Interviewer: The starting design is a 72-residue minibinder against a head-tail adaptor protein.

Target sequence: MVLMDFIILKYDKTGTNDIGQPVYGHRESVTFSGWLDMLSGDERDSKAISASSSHVIITPDTTIAITNADRIMANGTVYEVTFVDNPVNIDHHLEIYLKVVS

Starting binder: QLSPAQERLKRLLREVRDVARDDDERDEAFRRFYEANPVFENVPELLEALSAESPEYGQQFLRWRRRMRRAQ

Backbone model:
């Protein structure tokens, strides 16, 4: 596996419409490094892995702020974040579970 | 430079790939490994070292790690 760069697409206010209501969307923000792994068919069907996750990112960068409202982009593919696992809650690394959007 | 734990994992992955004859033997080998090493949180370090040894070792490691965590 080869270390890759990822772009966090933060869910945030992107503007206002003609009647003054906020408009939300995803904006490019922080980049981070990690490894992208594709889940097998039996892993994707398992209840133990968040339903409909297709990929996982392993990253040593525990400083990134990412939630289920955010997306991640790599190599022109956009992923929806399904959940973020901090194993044993010790801030050693993150495991970010993803579903392909595009 | 691999730690003793990383060297044990590397040998286990080679045994699983080169020696195990079916999925039951592979699952048993990984189960015994995780029972002896129940807290295995050096994941990025092992992934980097294993991937440097073979293109497929990192992927095999993550797949078996996820399987064994589910079995617990």
């Amino acid at each position: 596996m080869v270390l890759m760069d990822f772009i966090i697409l933060k869910y945030d206010k992107t503007g206002t419409n003609d009647i003054g209501q906020p408009v939300y969307g995803h904006r490019e923000s922080v980049t981070f490094s990690g490894w992208l792994d594709m889940l097998s068919g039996d892993e994707r069907d398992s209840k133990a892995i968040s339903a409909s996750s297709s990929h996982v990112i392993i990253t040593p960068d525990t400083t990134i702020a990412i939630t289920n409202a955010d997306r991640i982009m790599a190599n022109g593919t956009v992923y929806e974040v399904t959940f973020v696992d901090n194993p044993v809650n010790i801030d050693h690394h993150l495991e970010i579970y993803l579903k392909v959007v595009s | 430079q691999l730690s003793p734990a990383q060297e044990r994992l590397k040998r286990l992955l080679r045994e699983v790939r080169d020696v195990a004859r079916d999925d039951d033997e592979r699952d048993e080998a990984f189960r015994r490994f995780y029972e002896a090493n129940p807290v295995f949180e050096n994941v990025p370090e092992l992934l980097e070292a294993l991937s440097a040894e073979s293109p497929e070792y990192g992927q095999q490691f993550l797949r078996w790690r996820r399987r064994m965590r589910r079995a617990q």

How does the binder sit?

Designer: Every structure and effect on binding here is a model's prediction, with no assay behind it. The binder uses its third and fourth helices. Helix 3 lies across the target's W35, I58, P60, H92 and H93. Helix 4 sets L62 against the target's M1, D37 and I58, and reaches with arginines toward its acidic D37, E43, D85 and E95. Each candidate is compared with the parent sequence, meaning the best design so far.

Interviewer: What does the binder change R69->E do?

Designer: It underperforms in silico, so R69 stays. The arginine forms salt bridges with the target's D85 and E95, whereas glutamate finds no lasting partner. A negative charge is probably repelled by that acidic patch.

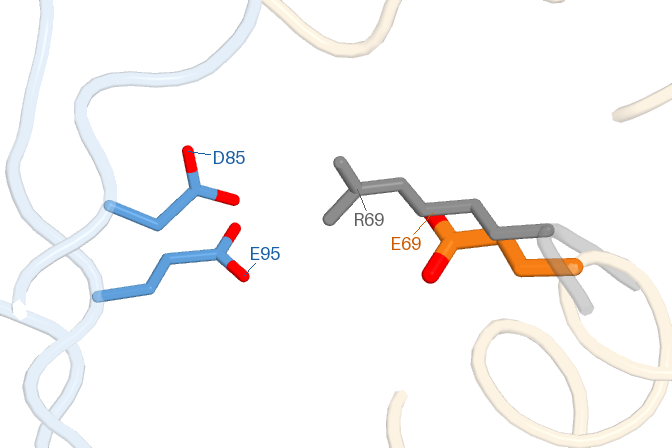
R69->E beside target D85 and E95, with the old side chain gray, the new one orange and target residues blue. These views use one predicted model apiece and draw its polar contacts as dashes; only those that persist from model to model count as bonds in the text.

Interviewer: And R65->Y?

Designer: That is predicted to be beneficial, and the candidate becomes the parent sequence. Arginine's salt bridge to target E95 gives way to a tyrosine that both hydrogen-bonds to E95 and rests against it. Elsewhere, binder Q59 and R63 engage target D37, and binder R66 meets target V56. The ring may help seat the whole helix.

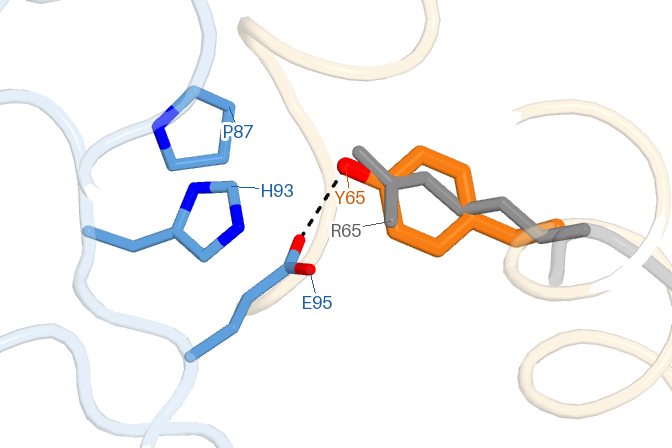
R65->Y with target P87, H93 and E95.

Interviewer: How does L62->F fare?

Designer: It is predicted to be neutral and is not kept. Phenylalanine retains leucine's contacts with target M1, D37 and I58 and also reaches V56. Gains and losses may cancel, since binder R66 adds a hydrogen bond to the target's M38 backbone while binder P44 and E45 let go of target H92.

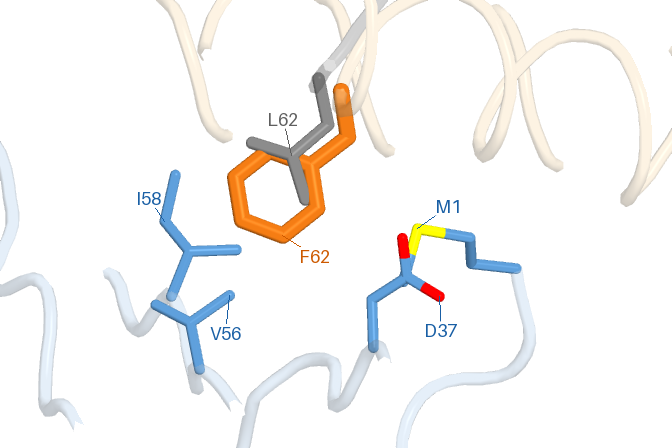
L62->F among target M1, D37, V56 and I58.

Interviewer: What about Y65->F?

Designer: It underperforms by a wide margin in silico. Phenylalanine lacks only the hydroxyl, but without it the hydrogen bond to target E95 disappears and the ring hardly grazes that residue. This suggests that a ring here needs a donor for the carboxylate. Y65 stays.

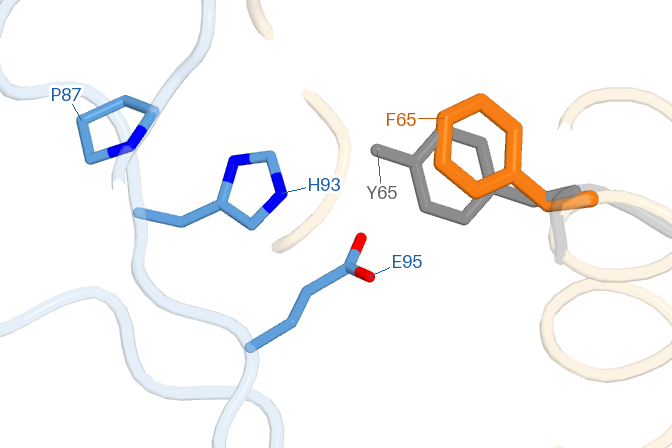
Y65->F with target P87, H93 and E95.

Interviewer: Over in helix 3, what comes of L47->I?

Designer: The prediction is neutral, so the parent sequence stands. Leucine touches target W35 and I58, and isoleucine adds M1. Meanwhile binder L62 loses contact with target D37, which may offset the addition.

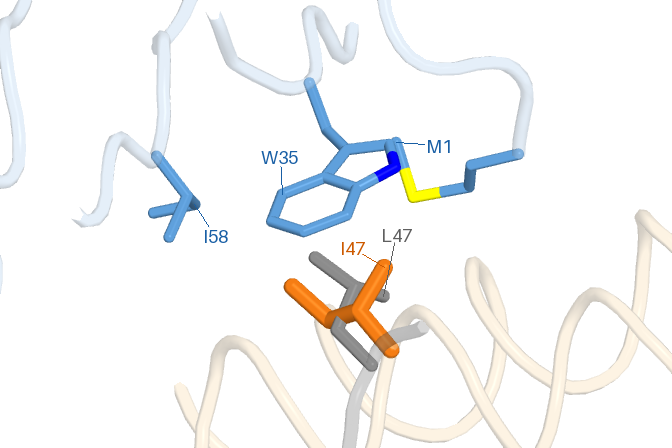
L47->I beside target M1, W35 and I58.

Interviewer: And V43->P?

Designer: It is predicted to be strongly deleterious and is dropped. Either residue lies against target H93, so the local contact doesn't explain it. Farther away, binder Y65 stops packing against target E95, and binder R70 leaves target I49. Proline's constrained backbone might shift how this parent sequence sits.

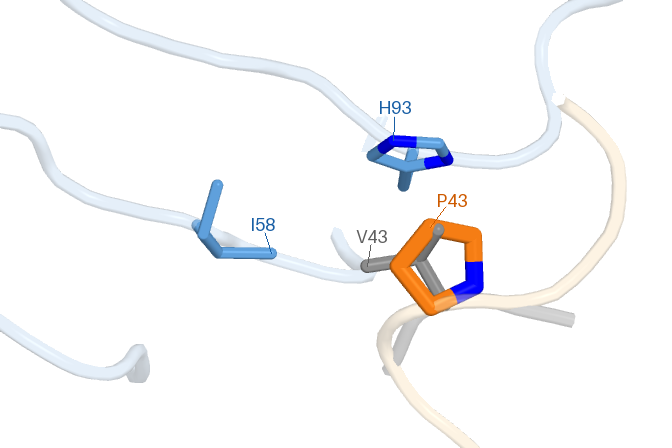
V43->P near target I58 and H93.

Interviewer: What happens with R69->Y?

Designer: This candidate underperforms in silico. Tyrosine preserves the contact with target P87 but gives up the salt bridges to D85 and E95. Taken with the glutamate result, that points to a need for positive charge here, and R69 remains.

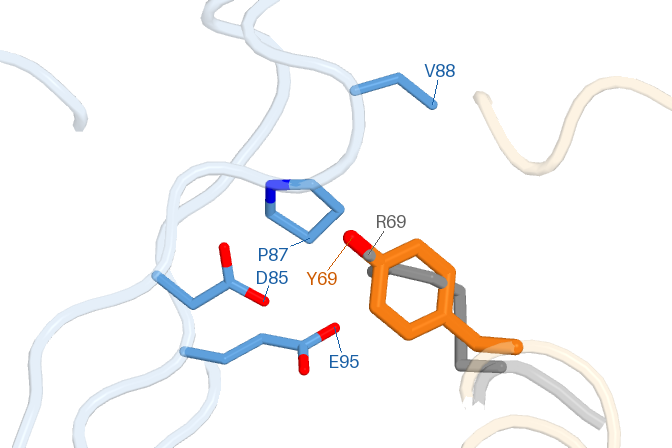
R69->Y with target D85, P87, V88 and E95.

Interviewer: How about G58->A?

Designer: It is predicted to be deleterious, so glycine stays. Both residues only brush target M1, but with alanine, binder S51 and Q59 no longer pack against M1, and binder L62 parts from target D37. Alanine usually favors a helix, yet its methyl group may disturb the fit here.

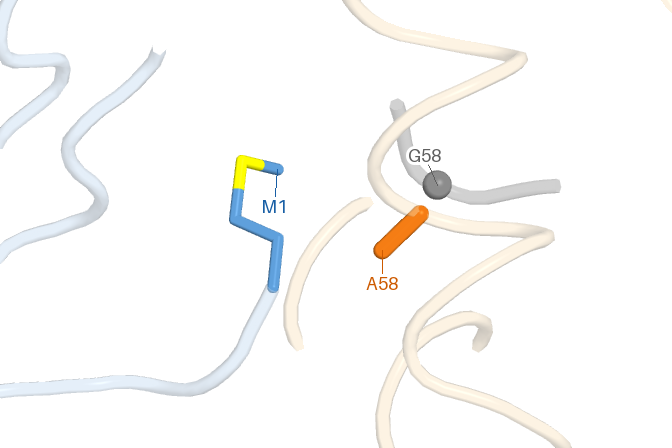
G58->A next to target M1.

Interviewer: What does R63->A do?

Designer: In silico it underperforms severely. Alanine cannot replace the salt bridge to target D37, and binder Q59 loses its hydrogen bond to the same aspartate. R63 appears to hold a polar network together, and it is retained.

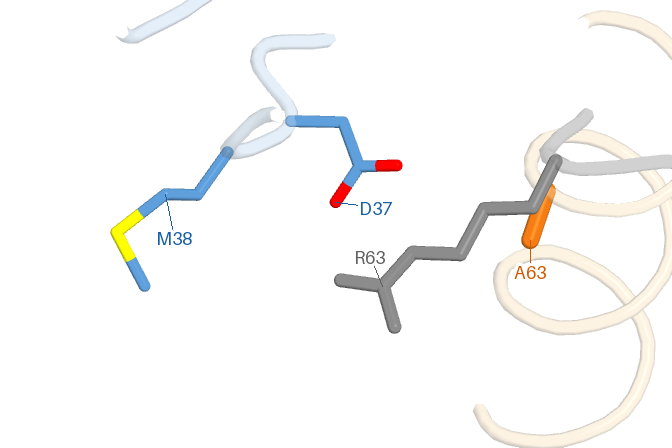
R63->A beside target D37 and M38.

Interviewer: What about the pair Y57->F/L62->F?

Designer: Together they outperform the parent sequence in silico, and both are carried forward. F62 again adds target V56 to its contacts, and binder R66 bonds to the target's M38 backbone. This time binder P44 and E45 keep hold of target H92. Position 57 has no stable contact with the target as either residue. Since L62->F alone is neutral, Y57->F seems to contribute indirectly, but whether it would help on its own is unknown.

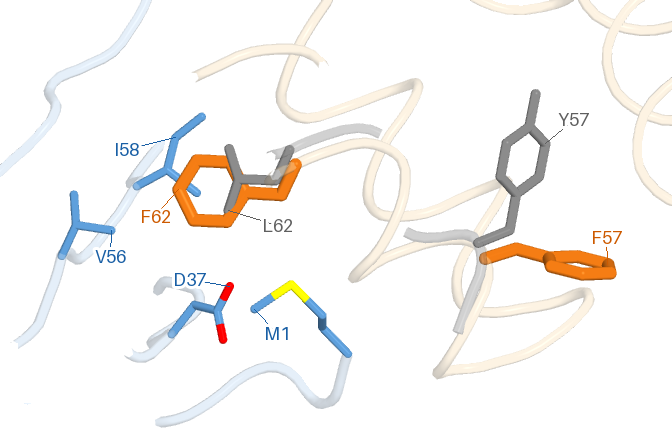
Y57->F/L62->F with target M1, D37, V56 and I58.

Interviewer: How does V43->P fare in this parent sequence?

Designer: Here it is predicted to be neutral, and valine stays. Proline keeps target H93 and loses I58, which neighboring binder P44 picks up. That compensation may be why a change so costly earlier is tolerated now.

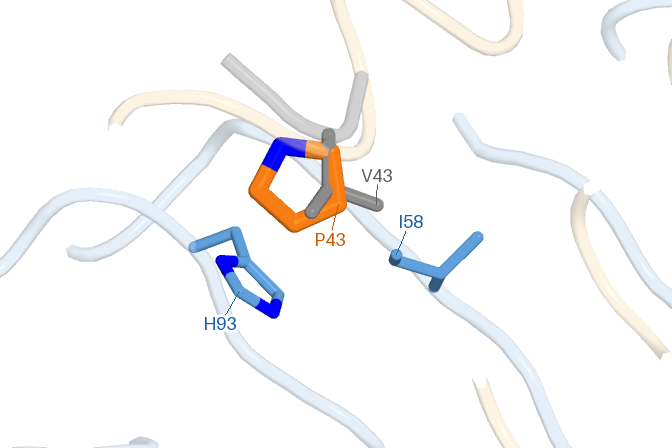
V43->P alongside target I58 and H93.

Interviewer: And F62->G?

Designer: That is predicted to be highly deleterious, so F62 is kept. The ring spans target M1, D37, V56 and I58, while glycine scarcely reaches M1. Removing the side chain probably leaves a hollow in the interface and may loosen the helix. New contacts from binder L47 and P55 do not make up for it.

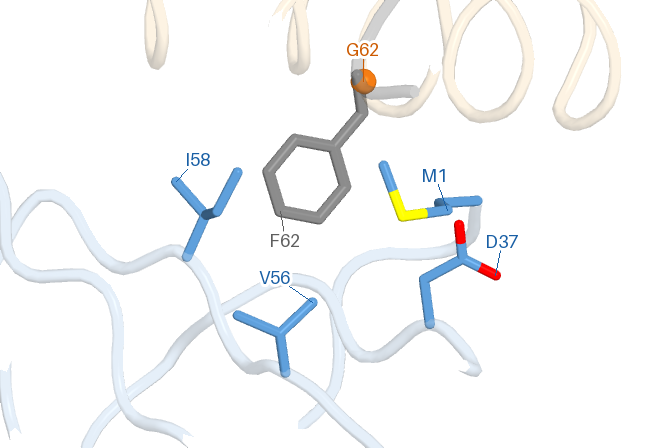
F62->G among target M1, D37, V56 and I58.

Interviewer: What comes of E48->R?

Designer: It underperforms in silico and is set aside. Both side chains lean on target W35, and the visible loss is the distant packing of binder Y65 against target E95. The contacts offer no clear explanation.

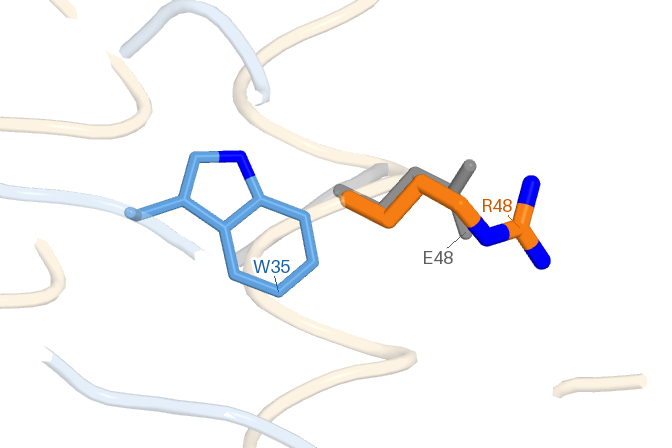
E48->R beside target W35.

Interviewer: What does L47->I do in the current parent sequence?

Designer: It now outperforms in silico and is carried forward. In this background leucine touches target M1 and W35, whereas isoleucine touches W35 and I58. Binder F40 also gains target P87 and V88, although binder E41 stops packing against H92. Isoleucine branches closer to the backbone and may help by restoring the I58 contact, which leucine still makes in the earlier background where this change is neutral.

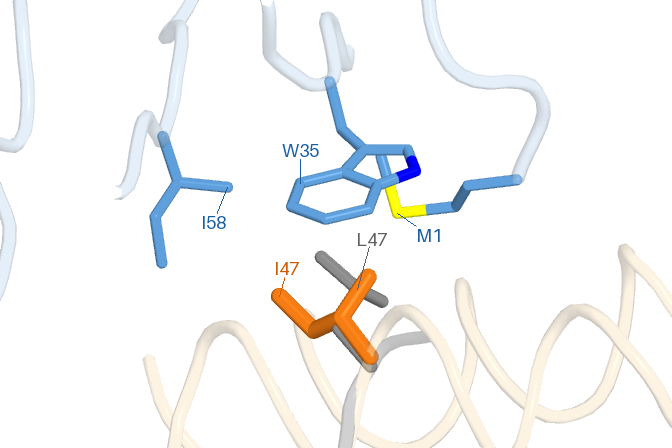
L47->I with target M1, W35 and I58.

Interviewer: And I47->R/R69->K?

Designer: The pair is predicted to be strongly deleterious, and neither change is kept. The binder can no longer be placed reliably, so its new contacts are unknown. Arginine would bring charge to the target's hydrophobic W35 and I58, and lysine has less reach toward D85 and E95. Either change, or both, could be responsible.

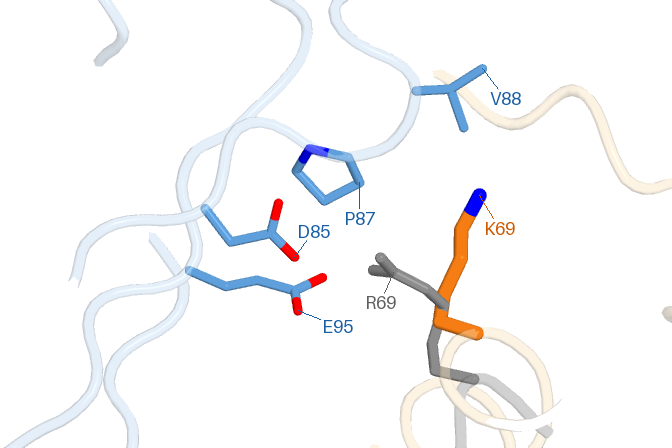
R69->K, with the variant laid onto the earlier design's pose, near target D85, P87, V88 and E95.

Interviewer: How about P44->K?

Designer: It underperforms heavily in silico, so proline stays. P44 nestles among target P60, H92 and H93, while the lysine variant has no trustworthy docked arrangement. A long, charged side chain plausibly fits poorly where a compact ring sits.

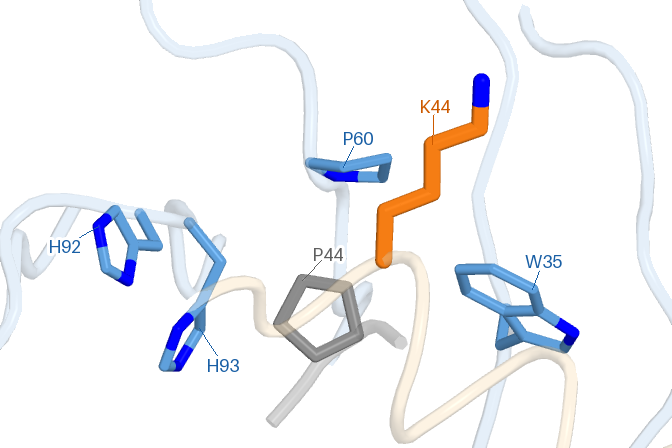
P44->K with target W35, P60, H92 and H93.

Interviewer: What happens with E45->Q?

Designer: It is predicted to be deleterious and is not adopted. Glutamate hydrogen-bonds to target H92, but glutamine makes no persistent contact. Binder E41 also loses its backbone bond to H92, and binder F40 leaves target P87 and V88. The charged carboxylate seems a better partner for the histidine than a neutral amide.

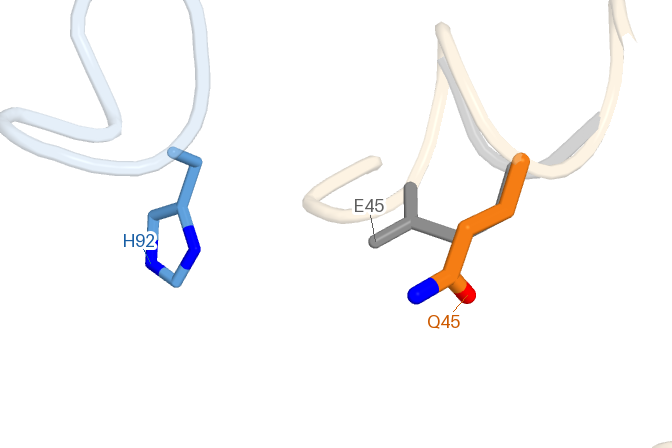
E45->Q beside target H92.

Interviewer: And E45->K?

Designer: This one underperforms greatly in silico, and E45 remains. Lysine also forfeits the bond to target H92, while binder P44 loses that histidine and binder F40 again leaves its patch. Together, the variants suggest that removing the negative charge hurts and reversing it hurts more.

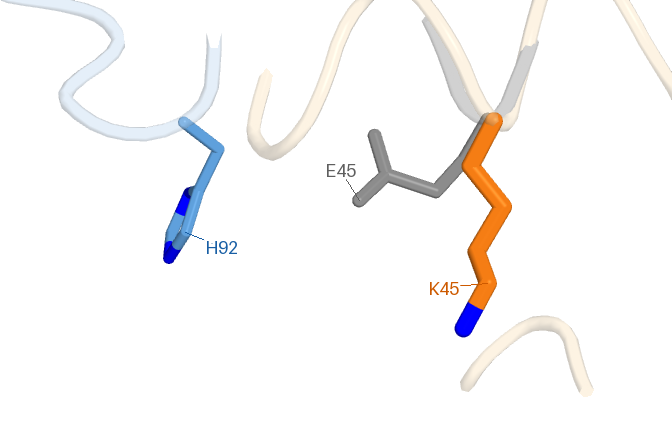
E45->K beside target H92.

Interviewer: Which design comes out best overall?

Designer: The one carrying L47->I/Y57->F/L62->F/R65->Y. It far outperforms the starting design in silico, and its interface is predicted with confidence.

Final binder: QLSPAQERLKRLLREVRDVARDDDERDEAFRRFYEANPVFENVPELIEALSAESPEFGQQFFRWYRRMRRAQ

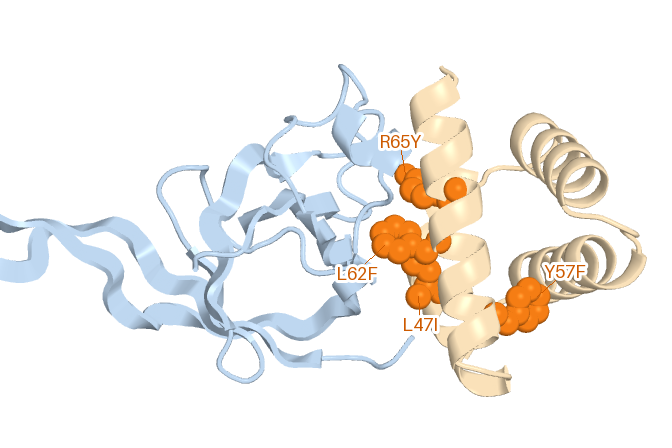
The whole final complex, with the target pale blue, the binder pale orange and the side chains that differ from the start as orange spheres.

Interviewer: So what does this target want from a binder?

Designer: The predictions favor a hydrophobic center bordered by matched polar groups. In the center, binder I47 supplies a branched nonpolar side chain for target W35 and I58, and binder F62, accompanied by F57, supplies bulk over target M1, V56 and I58. Along helix 4, they favor arginines at 63, 66, 69 and 70 facing the target's acidic residues, though only 63 and 69 are probed by changes, and a tyrosine at 65 whose hydroxyl reaches target E95. Near target H92, they favor a compact proline at binder position 44 and a glutamate at 45.

They disfavor removing the charge at binder positions 45, 63 or 69, reversing it at 48, losing the hydroxyl at 65, emptying 62, enlarging G58 or putting lysine at 44. Proline at 43 is neutral at best. Its predicted effect, like that of isoleucine at 47, depends on the rest of the binder, so a neutral change can be worth revisiting once the parent sequence has moved on.